# A helical minibinder against a Paenibacillus FabZ family protein

Target, a 3-hydroxyacyl-ACP dehydratase of the FabZ family from Paenibacillus: MHIVESPKLHILEKTPQEILKQAPPFLFIDRVLRFDGKELECVKHLAYNEPYFAGHFPGEPIVPGVLMIEMAAQASMLLSIALEGSEITEPRIGYLVRTQDFRFYNPGRPGDSLHILVQMKERVGHYHTTKAVLINGQTGAKLGKGELTFFLPEGLG

Starting binder, a 64-residue miniprotein: MTSEELKEKLRDAIIDGDDDEDQELNAALYRAYRALYEALDRAGGDDDDEALQELIRRIRREFF

In silico complex, binder last:
């Protein structure tokens, strides 16, 4: 008889689908790249076949800014959960409450990898305010940045 | 300045910098940040690592 110990949640050892309640096709974050106890970086690869490119815009596919905000929100939830340090036994739900000062500098296009760097700015109870920067992982160009506040209900820690 | 403080300064320049449209600067900052992050991770907290210290000197010369 082997005793199987529950694995600890380690943000780099889990997929975003194991951590967040969003699922494909609305789960955008493909993988956590780095976490050092303060900052988290993750990636969204932009595939040519993503359905929103056909409509945004016909003949000139670029990522909608509002979807970059959603990507930043998912990255920010990953950061908040990683900072808790608790074991996760089921995927988490968070509620986007506010976006502030989002600005966009360069478009994201099919074939790009969007690296999203997030940092906690403030946490008051279940409200988490983060700063996010979206970066083209191939060129280093800054695509956008802004602040988000979301409500993250208690996890099973 | 510690190596962790340098990483934080690079991160702050990326997140909070005023030069958001300067693509060459942004690419250089991000490359330096990634390199330092990976070197710090590889060194495991050993600030005397020679490769890490050489990278820190290069980053300081380029940006500071």
């Amino acid at each position: 008889m082997h005793i199987v110990e529950s694995p600890k949640l380690h943000i780099l050892e889990k997929t975003p689908q194991e951590i967040l309640k969003q699922a494909p096709p609305f789960l955008f974050i493909d993988r956590v790249l780095r976490f050092d106890g303060k900052e988290l970086e993750c990636v969204k690869h932009l595939a040519y076949n993503e359905p929103y490119f056909a409509g945004h815009f016909p003949g000139e596919p670029i990522v909608p800014g509002v979807l970059m905000i959603e990507m930043a929100a998912q990255a920010s939830m990953l950061l908040s959960i990683a900072l808790e340090g608790s074991e996760i036994t089921e995927p988490r739900i968070g509620y986007l409450v506010r976006t502030q000062d989002f600005r966009f500098y360069n478009p994201g296009r099919p074939g790009d990898s969007l690296h999203i760097l997030v940092q906690m700015k403030e946490r008051v109870g279940h409200y988490h305010t983060t700063k996010a920067v979206l970066i083209n992982g191939q060129t280093g160009a800054k695509l956008g940045k802004g602040e988000l506040t979301f409500f993250l209900p208690e996890g099973l820690g | 300045m510690t190596s962790e403080e340098l990483k934080e300064k690079l991160r702050d320049a990326i997140i909070d910098g005023d030069d958001d449209e300067d693509q060459e600067l942004n690419a250089a900052l991000y490359r330096a940040y990634r390199a330092l992050y990976e070197a710090l991770d590889r060194a495991g907290g050993d600030d005397d690592d020679e490769a890490l210290q050489e990278l820190i000197r290069r980053i300081r010369r380029e940006f500071f």

Every structure and outcome described here came from computational prediction, and none was measured.

## The site

The site covered the target's strands and the loops beside them. The strands contributed Leu117, Val133 and Ile135, amid polar residues such as Arg34, Glu41, His115, Gln119, Lys131 and Lys145. The loops supplied a charged stretch at Asp36, Lys38 and Glu39, along with Tyr105, Asn106 and the segment from Thr139 to Lys142.

The starting binder met this surface with its first two helices and the loop between them. Helix 1 ran from the charged stretch toward Lys131 and Lys145, the acidic loop lay against Tyr105 and Lys142, and helix 2 returned across the strands to end near the target's Asp36.

## The edges of the interface

The predicted effect of E8G on binding was neutral. Glu8, in binder helix 1, had formed a salt bridge with the target's Lys38, whereas glycine made no lasting contact. Elsewhere, binder Tyr33 picked up packing against target Glu39. The salt bridge seemed dispensable, as exposed ion pairs often are when water competes for both partners. The starting sequence remained the best design so far.

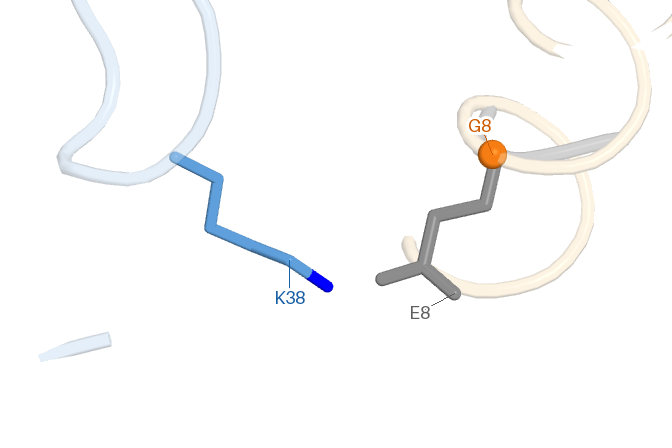
The E8G swap beside target Lys38, with the old side chain in gray, the new one in orange and target residues in blue. Throughout, dashed lines are the polar contacts of just the one model drawn; only those that persist from model to model count as bonds in the text.

With Y37E, predicted binding deteriorated against the best design so far. Tyr37, in binder helix 2, had rested on the target's Arg34 and Asp36 and hydrogen-bonded to the backbone of Phe35 and Asp36. Glutamate kept only the packing on Arg34 and brought a negative charge close to Asp36. Repulsion between the carboxylates was a plausible cause, and the swap was dropped.

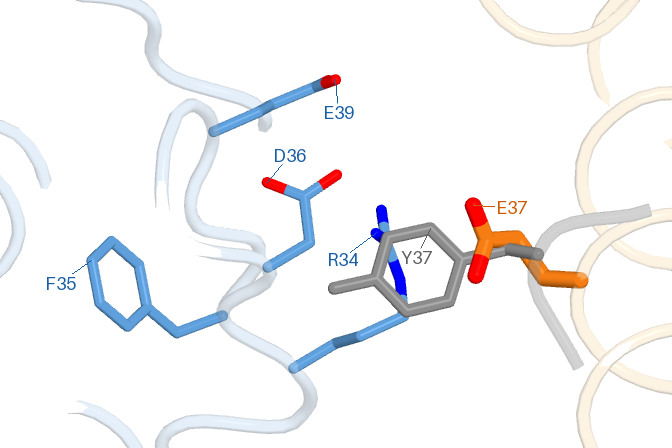
The Y37E swap with target Arg34, Phe35, Asp36 and Glu39.

In the E21I mutant, modelled recognition of the target was poorer. Glu21, in the binder's loop, had lain against the target's Tyr105, but isoleucine found no stable partner. A more hydrophobic side chain did not guarantee better packing: the short, branched isoleucine may have lacked the reach and flexibility to meet the ring. Glu21 stayed.

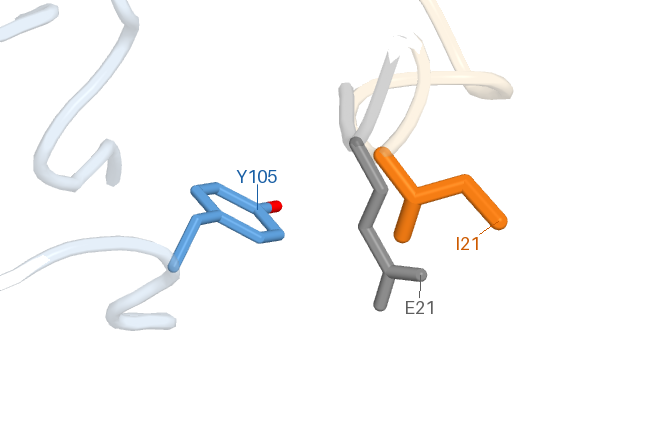
The E21I swap near target Tyr105.

The computed interaction between the target and the Y37H mutant was essentially unaffected. Histidine still leaned on the target's Arg34 but, like glutamate, gave up the backbone hydrogen bonds and the packing on Asp36. Since those contacts could go at little cost, the trouble with Y37E more likely lay in its charge or its lack of a ring. Histidine offered no advantage, so Tyr37 was retained.

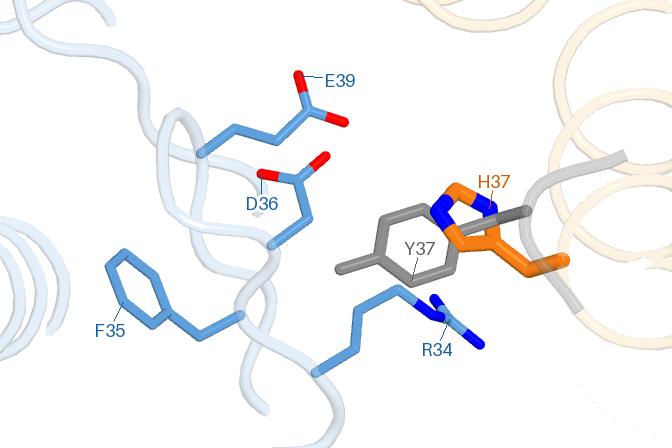
The Y37H swap with target Arg34, Phe35, Asp36 and Glu39.

## The helices across the strands

In the presence of I15A/A27N, predicted binding appeared greatly diminished. The mutant could not be placed on the target with confidence, so its contacts could not be read. Binder Ile15, in helix 1, had packed against target Leu117, Gln119 and Lys131, with a backbone hydrogen bond to Lys145. Binder Ala27, in helix 2, had sat against target Gly140. Alanine could have left a gap over the strands, and asparagine could have crowded the glycine, but neither swap was tested alone. Both were discarded.

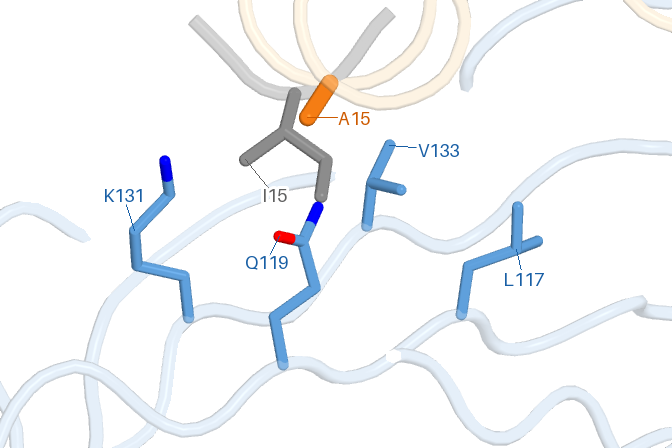
The I15A swap with target Leu117, Gln119, Lys131 and Val133.

As I read the prediction, R34Y was a loss for binding. The binder's Arg34, in helix 2, had been close to the target's own Arg34, one positive charge facing another. Tyrosine removed that pairing and packed against the target arginine, which looked favorable locally. However, binder Tyr33 lost its contact with target Leu117, and binder Tyr37 lost its hydrogen bond to the backbone of target Phe35. The large ring may have unsettled its neighbors, and it was not kept.

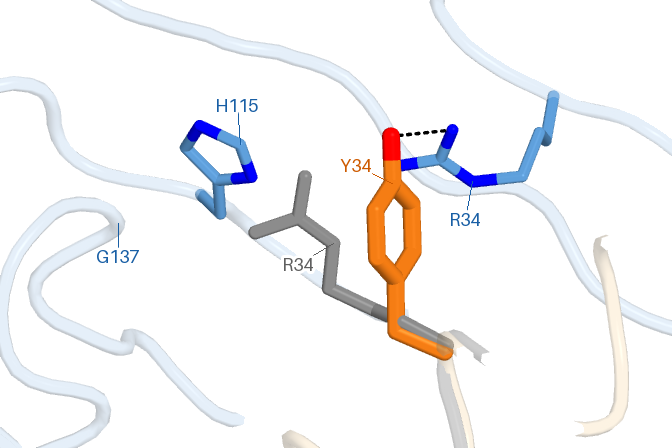
The binder's R34Y swap with target Arg34, His115 and Gly137.

The modelled effect of E38D on binding was negligible. Glu38, in binder helix 2, only grazed the target's Arg34, and the shorter aspartate did the same. Keeping the charge at such a marginal position changed little, and the starting sequence still stood.

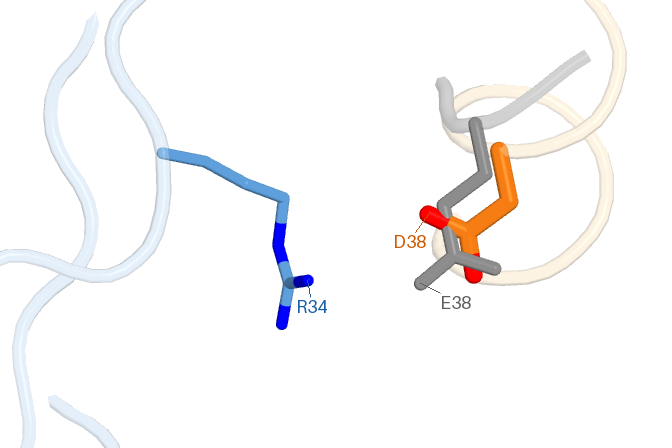
The E38D swap near target Arg34.

K7D was predicted to weaken binding relative to the best design so far. Lys7, in binder helix 1, had formed a salt bridge with the target's Asp36. Aspartate paired with target Arg34 instead, but also put like charge next to Asp36. Binder Arg11 gained a salt bridge to Asp36 while coming near target Arg34 and leaving Gln119, and binder Tyr30 stopped packing on target Glu41. The new ion pairs apparently did not repay the disruption, so Lys7 stayed.

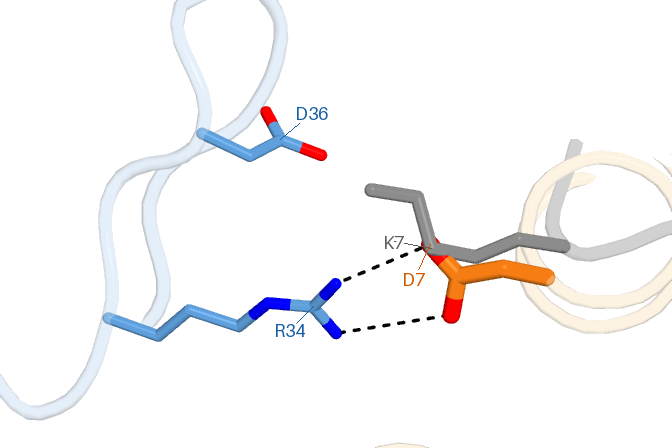
The K7D swap with target Arg34 and Asp36.

In the Y30Q mutant, computed recognition of the target was far poorer, and no reliable binding arrangement emerged. Tyr30, in binder helix 2, had packed on the target's Glu41 and Ile135 while hydrogen-bonding to Glu41 and His115. Glutamine can form hydrogen bonds too, but lacks the broad ring that holds a hydroxyl at a fixed reach. Because this swap came alone, it gave good reason to regard Tyr30 as an anchor, and the tyrosine was kept.

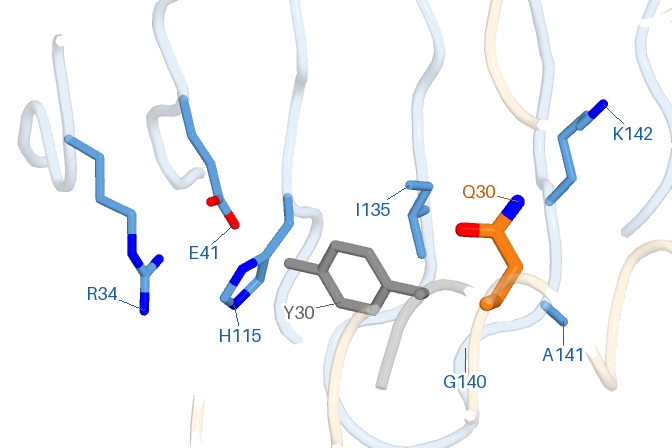
The Y30Q swap with target Arg34, Glu41, His115, Ile135, Gly140, Ala141 and Lys142.

## The acidic patches and helix 3

The predicted interaction between the target and the E8D/D47E mutant benefited. Binder Asp8 preserved the salt bridge with target Lys38, although it also sat near the like charge of Glu39. Position 47, in a binder loop, made no sustained target contact with either residue. Binder Gln23 gained packing on target Asn106, and binder Tyr33 on target Glu39, though the latter had also appeared with the neutral E8G. The contacts did not clearly explain the gain, and neither swap could be credited alone. Both were carried forward in the new best design so far.

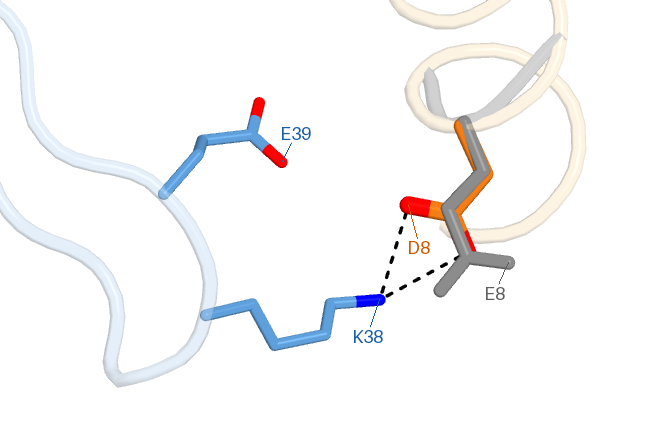
The E8D swap with target Lys38 and Glu39.

With D19P added, modelled binding appeared diminished. Asp19, in the binder loop after helix 1, had no persistent contact, whereas proline packed on the target's Tyr105 and Lys142. Binder Asp12 also gained a hydrogen bond to target Gln119. However, binder Asp20 lost its hydrogen bond to Tyr105 and both its packing and its salt bridge with Lys142. Proline restricts the backbone and may have reshaped the loop at the expense of existing contacts. It was set aside.

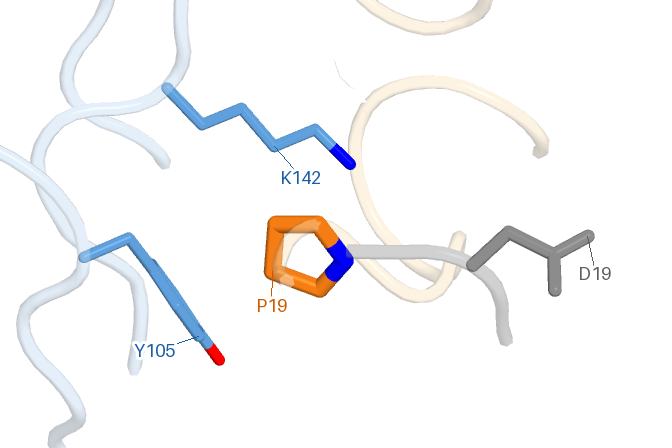
The D19P swap with target Tyr105 and Lys142, the old binder being laid onto the new pose.

To my eye, G17W/N26D was a large predicted loss for binding. Binder Gly17, in the same loop, had made a backbone hydrogen bond to target Lys145; tryptophan kept it and added another to Lys142. In helix 2, binder Asn26 had packed on Lys142, but aspartate merely brushed that lysine and Gly140. Helix 1 contacts also shifted, with binder Arg11 taking over from Lys7 in the salt bridge to target Asp36. Strain from replacing a flexible glycine, the weaker contact at position 26, or both could have been responsible. Neither swap was retained.

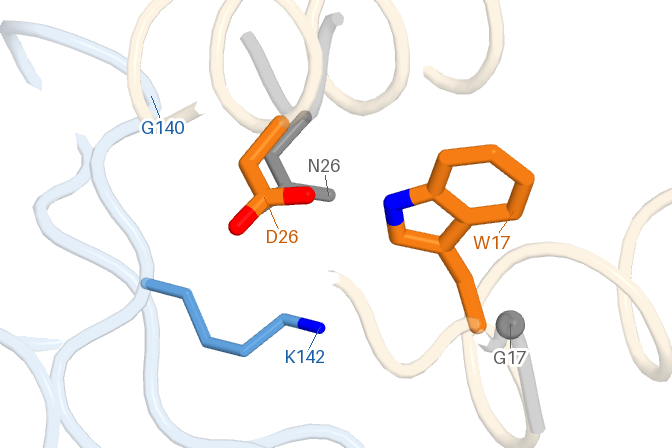
The G17W/N26D swaps with target Gly140 and Lys142.

The computed effect of I56A on binding was positive. Position 56, in binder helix 3, had no regular contact with the target before or after. The only interface change was that binder Gln23 no longer packed on target Asn106, which did not account for the improvement. A smaller side chain might have let the binder's helices settle differently, but that was conjecture. I56A joined E8D/D47E in the best design so far.

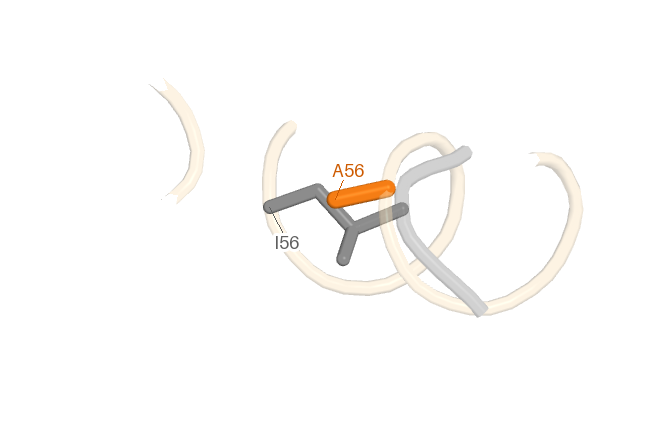
The I56A swap, with no target residue close enough to be drawn.

When D19P was tried on this updated design, predicted binding deteriorated again. Proline now packed only on target Lys142. Binder Asp16 and Gly17 gained backbone hydrogen bonds to target Lys145 and Lys142, respectively. In helix 1, however, Glu4 and Lys7 lost salt bridges to target Lys38 and Glu39, and Arg11 left target Gln119. The casualties differed between the two backgrounds, suggesting that a stiffened loop disturbed the wider fit. Asp19 stayed.

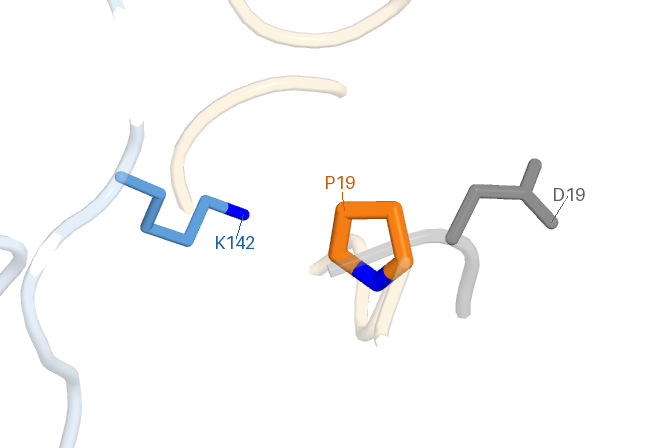
The D19P swap beside target Lys142.

## The strand face under binder positions 15 and 34

In the I15L mutant, predicted recognition of the target was intact. Leucine kept the packing on target Gln119 and Lys131 and the backbone hydrogen bond to Lys145, while exchanging Leu117 for Ala132 and Val133. This patch seemed to accept either shape of large aliphatic side chain. With no clear gain, Ile15 remained.

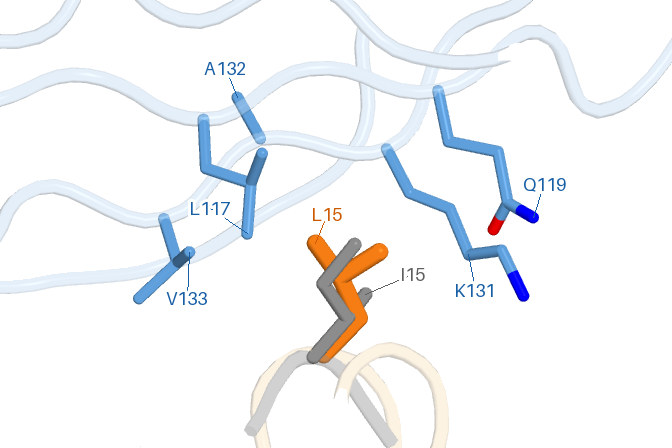
The I15L swap with target Leu117, Gln119, Lys131, Ala132 and Val133.

The modelled interaction between the target and the R34L mutant improved. By then, the binder's Arg34 only skimmed the target's Arg34, His115 and Gly137. Leucine packed against the target arginine, whose long aliphatic stem can suit a nonpolar partner. Tyrosine had also removed the charge and packed there, yet fared worse, so those features alone were not enough. Leucine preserved the Tyr33 and Tyr37 contacts that tyrosine had disturbed, suggesting that its smaller size fitted better, although the two were tried in different backgrounds. R34L was kept.

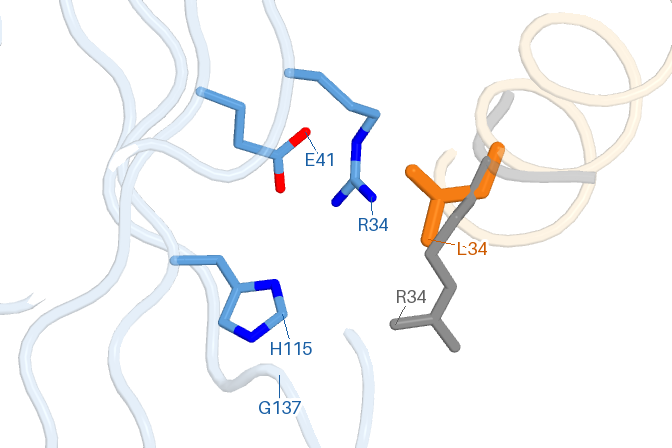
The binder's R34L swap with target Arg34, Glu41, His115 and Gly137.

## What this target wants

The best design overall carried E8D/R34L/D47E/I56A. It was predicted to bind far better than the start, with a confidently modelled interface.

Final binder: MTSEELKDKLRDAIIDGDDDEDQELNAALYRAYLALYEALDRAGGDEDDEALQELARRIRREFF

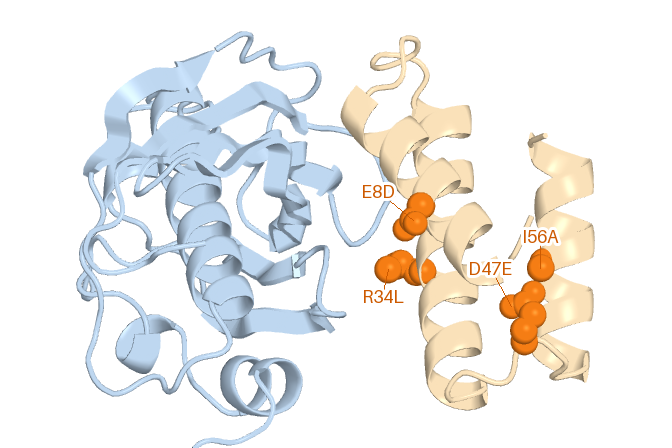
The whole final complex, with the target in pale blue, the binder in pale orange and the side chains that differ from the start as orange spheres.

The predictions favored an interface built around binder Tyr30, with its ring on target Ile135 and Glu41 and hydrogen bonds to Glu41 and His115. They favored isoleucine or leucine at binder position 15 over the strands, and leucine rather than arginine or tyrosine at position 34. Near the target's acidic Asp36, they preferred lysine at binder position 7 and tyrosine or histidine at position 37; an acid at either position fared worse.

In the binder's loop, the predictions favored keeping Glu21 against target Tyr105 and avoiding proline at position 19. Binder Asp20, paired with target Lys142 and Lys145, also looked worth preserving, though it was never swapped. Binder Gly17, Asn26 and Ala27 were changed only in pairs of swaps that fared badly, so their individual needs remained uncertain. Positions 8 and 38 tolerated the swaps tried, and Ala56 was favored despite lying away from the target. Throughout, a new contact was a poor guide to predicted binding when established contacts were lost alongside it.